# Designing a minibinder against a Streptomyces DUF6188 family protein

The target is a DUF6188 family protein from Streptomyces.

Target sequence: MTGSREVPSALVASRVVAVAFDQQVHLTLLDTAEADEGQGPRIDAELTVEAPFRLRDGSGVWHDLAPEEGSRLAPVLDLWLCTVTAVTLEEAGTTLVMDFDDGSRLRVGPDTDWGEDGWSMWGLGTSPDIRRRPD

Starting binder sequence: MSKEILEKIKKEFKEEMEKARKEYEKRKEIAKELGLEKEFEKAFFEYTNRRKEIRRKARRKVKAAA

Every structure and outcome here is computed, and none has been confirmed by experiment.

## Positions along the two helices

Q: The starting binder has no reliable modelled pose, so Glu37, in its second helix, has no known partner. After p.Glu37Lys, how does predicted binding compare?

A: It is comparable. Reversing the charge leaves the pose just as uncertain, and the starting sequence remains the best design so far.

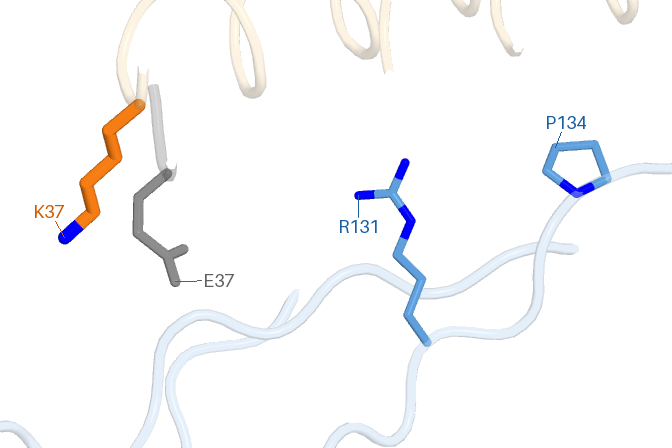
The p.Glu37Lys change near target Arg131 and Pro134, with the old side chain in gray, the new one in orange and target residues in blue. Each close-up shows one of several predicted models, with close polar atoms joined by dashes; a bond that most other predictions lack is treated as absent in the text.

Q: Binder Arg51, further along that helix, also has no defined contacts. Would predicted binding be better or worse after p.Arg51Asn?

A: Worse, so arginine stays. There is no trustworthy pose to explain why, but asparagine gives up both reach and positive charge, which may matter against an acidic target.

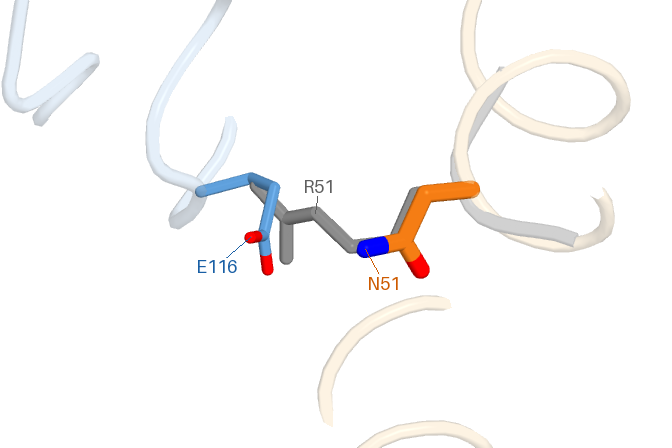
The p.Arg51Asn change near target Glu116, with the old binder overlaid on the new pose.

Q: Phe13 sits in the binder's first helix, with no established partner. Would modelled binding suffer with p.Phe13Leu?

A: Yes, it would, and the change is dropped. The pose remains unresolved. Leucine is still hydrophobic, so the size or flat shape of the ring may be what is missed.

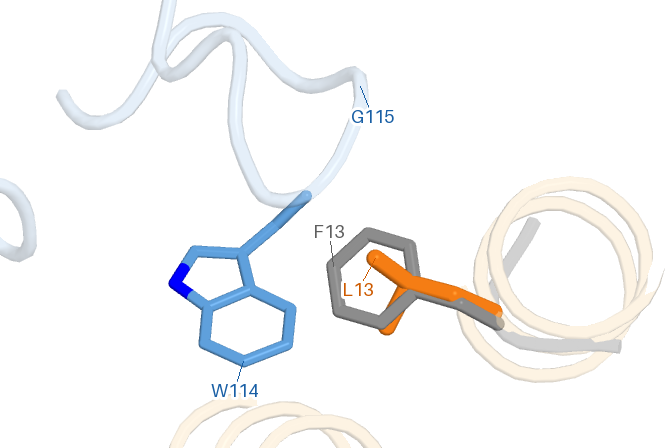
The p.Phe13Leu change near target Trp114 and Gly115, with the old binder overlaid on the new pose.

Q: Contacts for Lys52, in the binder's second helix, are likewise unknown. Does p.Lys52Glu loosen the predicted hold on the target?

A: Yes, the modelled hold weakens, and lysine is retained. No dependable pose emerges, though a negative charge could be unwelcome near the target's acidic side chains.

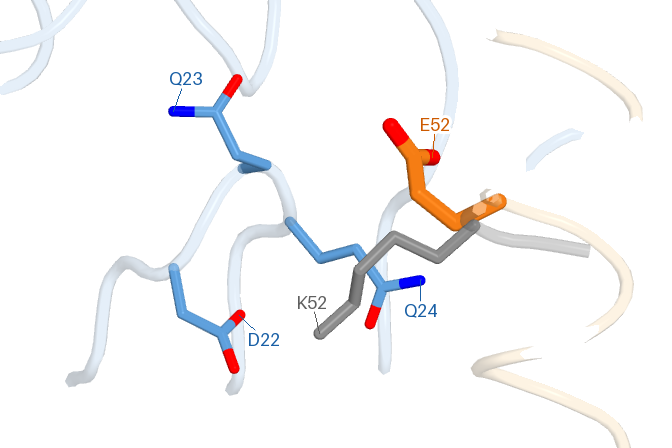
The p.Lys52Glu change near target Asp22, Gln23 and Gln24.

Q: Back at binder Glu37, still without a known partner, does p.Glu37Gln do anything to predicted binding?

A: Not really, it looks neutral. The uncharged glutamine rests against target Arg133, but that contact brings no clear gain and the change is not kept.

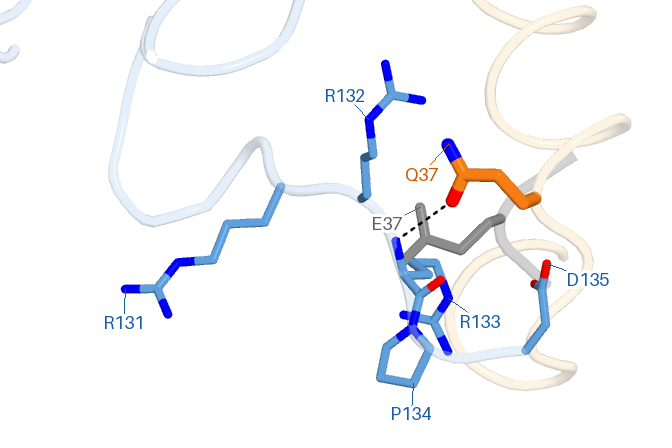
The p.Glu37Gln change beside the target stretch from Arg131 to Asp135.

Q: Glu25, in the binder's first helix, cannot be placed against the target. Is p.Glu25Leu favourable or unfavourable for modelled binding?

A: Neither. Trading a charge for a hydrophobic side chain does not settle the pose, and glutamate stays.

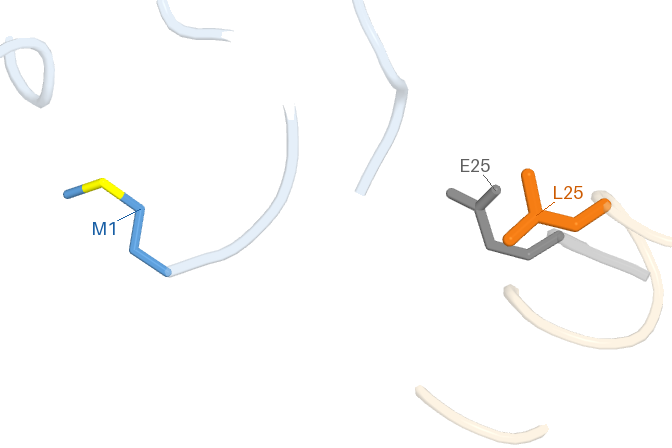
The p.Glu25Leu change near target Met1.

Q: Starting from that same unplaced Glu25, how does p.Glu25Asp compare with the best design so far?

A: It is predicted to bind similarly and is set aside. The shorter aspartate makes no consistent contact with the target. With leucine also neutral, this position probably contributes little to the interface.

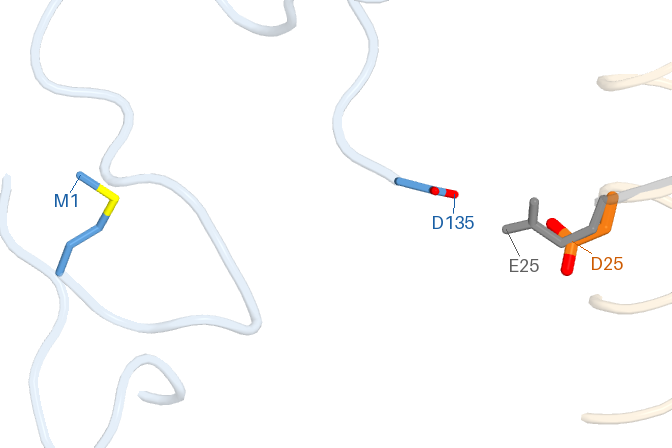
The p.Glu25Asp change near target Met1 and Asp135.

## The middle of the second helix

Q: Binder Phe45 has no assigned contacts in the starting design. Is binding expected to be better or worse after p.Phe45Tyr?

A: Neither, it should be similar. Adding a hydroxyl to the ring leaves the pose in doubt, and the change is not carried forward.

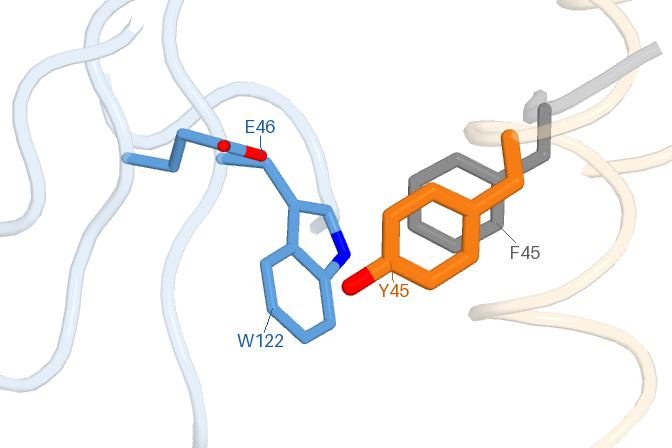
The p.Phe45Tyr change near target Glu46 and Trp122.

Q: Binder Phe40 has no identifiable partner either. Would p.Phe40Ser hurt predicted binding?

A: Yes, it would, so it is discarded. A small polar group replaces a large ring, but without a reliable pose the contacts offer no explanation.

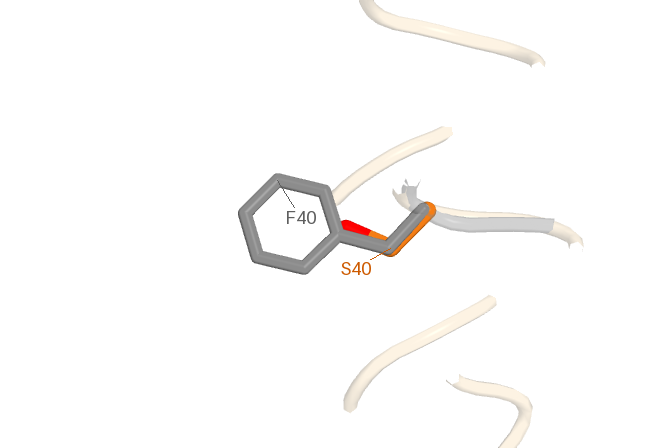
The p.Phe40Ser change, with the old binder overlaid on the new pose and no target residue close enough to draw.

Q: At the same unplaced Phe40, does p.Phe40Asp reduce the binder's modelled hold?

A: No, the predicted hold becomes firmer, and this is now the best design so far. Asp40 has no persistent target contact in this model, so the cause is unclear. Since serine did worse, simply removing the ring is not enough. The negative charge may help the binder settle into one orientation.

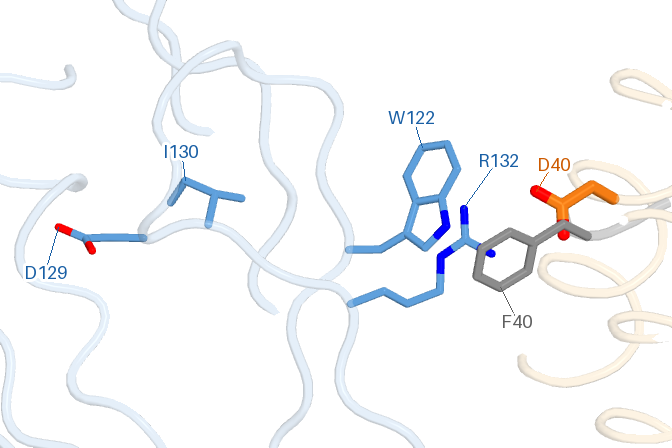
The p.Phe40Asp change near target Trp122, Asp129, Ile130 and Arg132.

Q: With Asp40 in place, binder Phe45 lies against Trp122, on a target strand. Does p.Phe45His have any effect on predicted binding?

A: Yes, it strengthens it in the model, and the change is kept. His45 forms a hydrogen bond with target Glu46. The pose also shifts, bringing binder Phe44 against target Ser120 and Met121.

Histidine offers a compact ring that can donate a hydrogen bond to a carboxylate, and the gain plausibly comes from both that bond and the new packing. Tyrosine, a longer donor, did not help, although it was tried before Asp40 was present.

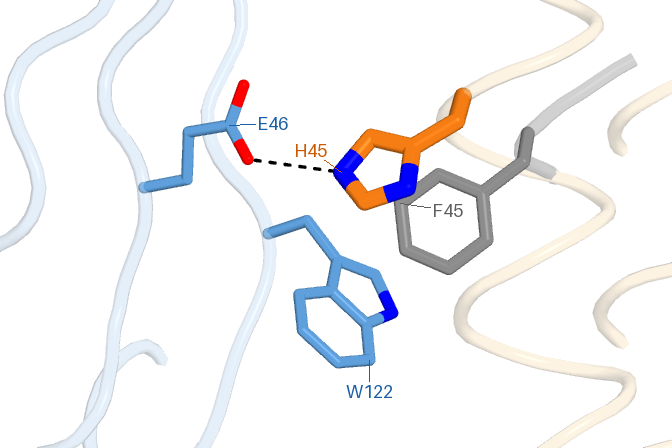
The p.Phe45His change beside target Glu46 and Trp122.

Q: One helical turn away, binder Glu41 leans on target Trp122. Is p.Glu41Arg favourable or unfavourable in the prediction?

A: Favourable, and it joins the best design so far. Arg41 keeps the contact with Trp122 and adds a salt bridge to target Asp44, while binder Arg59 loses touch with target Glu68. Arginine probably suits this spot because it can lie along a tryptophan ring while offering a positive charge to an acidic strand that would tend to repel glutamate.

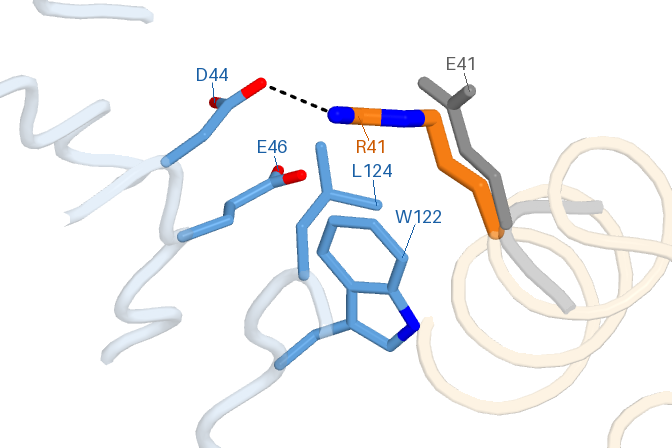
The p.Glu41Arg change among target Asp44, Glu46, Trp122 and Leu124.

## The Trp114 loop and the strand surface

Q: Binder Phe13 now sits against Trp114 and Glu116, in a target loop. Following p.Phe13Met, how does modelled binding compare with the best design so far?

A: It is predicted to be worse, so phenylalanine stays. Met13 still touches Trp114 but no longer Glu116. A flexible chain likely covers this loop less well than a broad, rigid ring, which would also fit the leucine result.

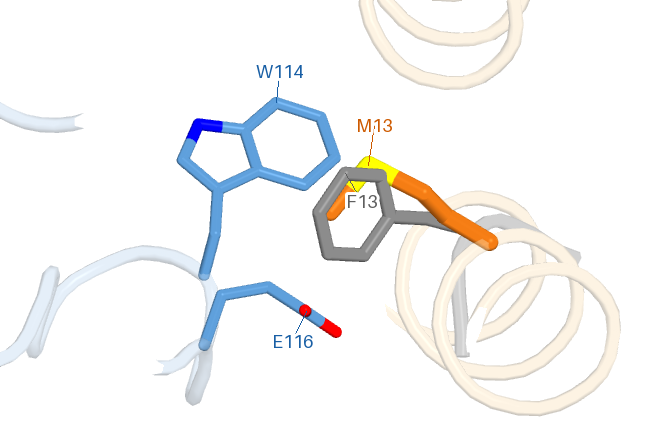
The p.Phe13Met change beside target Trp114 and Glu116.

Q: Binder Thr48 packs against the target's own Thr48, and its backbone makes a hydrogen bond with target Gln24. Would p.Thr48Met make predicted binding better or worse?

A: Neither, and threonine is kept. Met48 preserves both interactions and also reaches target Ser120. The backbone bond needs no particular side chain, and the extra contact apparently adds little.

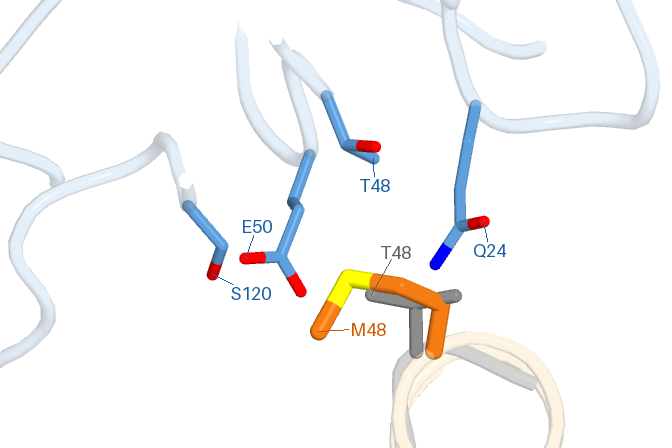
The p.Thr48Met change among target Gln24, Thr48, Glu50 and Ser120.

Q: Returning to binder Phe13 and its contacts with target Trp114 and Glu116, would predicted binding suffer with p.Phe13Ala?

A: Yes, it would, and the change is rejected. Ala13 touches only Trp114. Binder Ile9 and Val62 come away from that tryptophan, and binder Lys10 loses its hydrogen bond to the backbone of target Asp113.

New contacts appear: binder Met17 meets target Glu116, binder Arg55 meets target Trp114, and binder Arg51 bonds to the backbone of target Asp117. They evidently do not compensate, which suggests that the phenylalanine ring helps organize the packing around the loop.

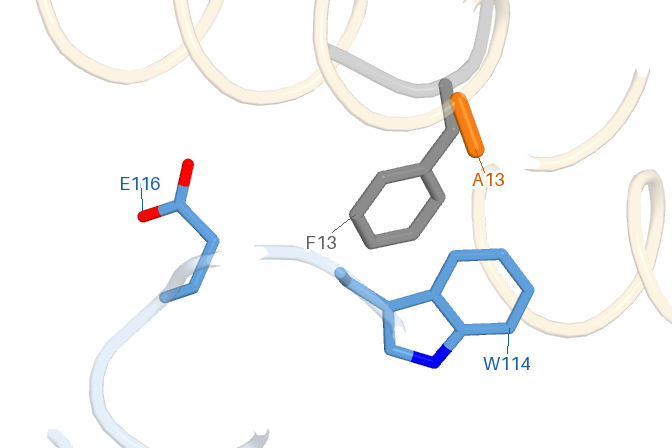
The p.Phe13Ala change beside target Trp114 and Glu116.

Q: Binder Glu37 now rests on Leu124, a target strand residue. Does p.Glu37Ile weaken the computed hold?

A: No, the hold is predicted to tighten, making this the best design so far. Ile37 packs against the same leucine, so the likely benefit is a better chemical match, with a hydrophobic side chain replacing a charged one. Lysine and glutamine, both polar, brought no gain here, though they were tried in the starting design with its uncertain pose.

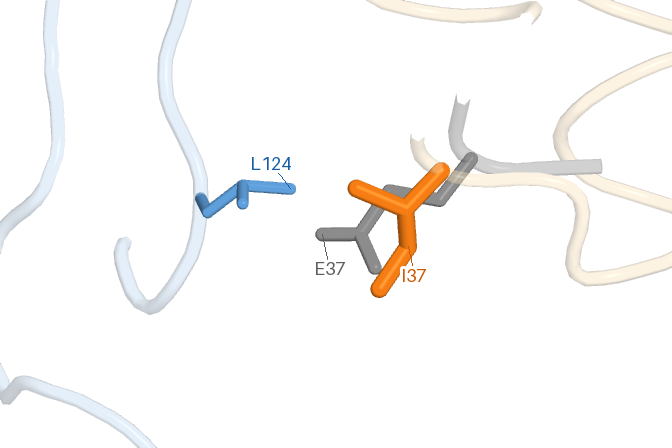
The p.Glu37Ile change beside target Leu124.

Q: With Ile37 present, binder Phe13 still contacts target Trp114 and Glu116. Does p.Phe13Ala affect predicted binding in this setting?

A: Yes, it weakens it in the model, and phenylalanine remains. Alanine again touches only Trp114, and binder Lys10 again loses its bond to the target Asp113 backbone. Binder Lys14 gains a contact with Trp114, but the salt bridge from binder Arg55 to target Glu116 disappears. As before, removing the ring seems to unsettle its neighbours.

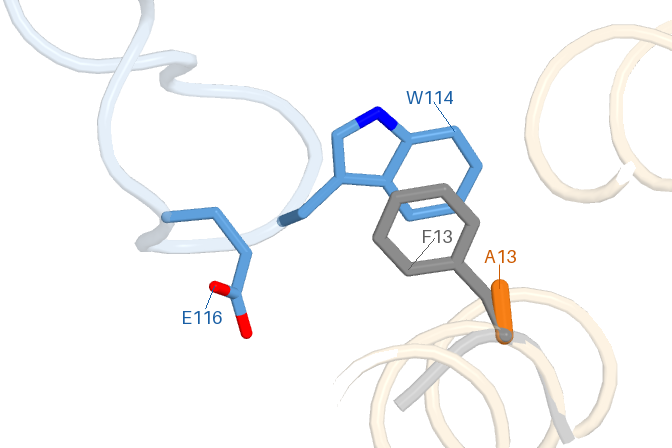
The p.Phe13Ala change in the Ile37 design, beside target Trp114 and Glu116.

## What this target wants from a binder

The best design overall carries p.Glu37Ile + p.Phe40Asp + p.Glu41Arg + p.Phe45His. It is predicted to bind far better than the starting design, and its modelled interface is confident.

Final binder sequence: MSKEILEKIKKEFKEEMEKARKEYEKRKEIAKELGLIKEDRKAFHEYTNRRKEIRRKARRKVKAAA

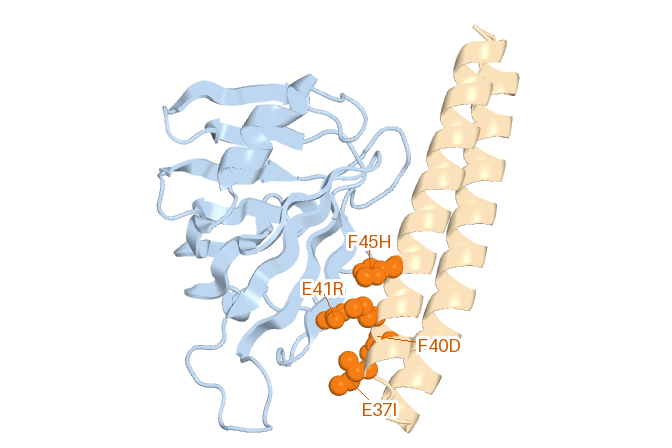
The final complex, with the target in pale blue, the binder in pale orange and the side chains that differ from the start as orange spheres.

Along the target's strands, the predictions favor matching each side chain to the surface it faces. Binder position 37 does best with hydrophobic isoleucine against target Leu124. Binder Arg41 and His45 supply a positive charge and a hydrogen bond donor for target Asp44 and Glu46. Binder Asp40, Arg41 and Phe44 gather around target Trp122, with Asp40 now hydrogen bonded to it and Phe44 also covering Glu46, Ser120 and Met121.

At the target's Trp114 loop, the predictions favor keeping the aromatic ring at binder position 13. Binder Ile9, Lys10, Ala58 and Val62 also surround that tryptophan, though none was varied.

Facing the acidic loops, the models favor long, positively charged side chains. Binder Arg51 forms salt bridges with target Glu50 and Glu116, and binder Lys52 with target Asp22, which may explain why replacing either did poorly. Binder Arg55, which was not varied, pairs with target Asp111 and Glu116.

Binder positions 25 and 48 tolerate the changes tried without a predicted gain. The predictions argue against leucine, methionine or alanine at binder position 13, serine at 40, asparagine at 51 and glutamate at 52.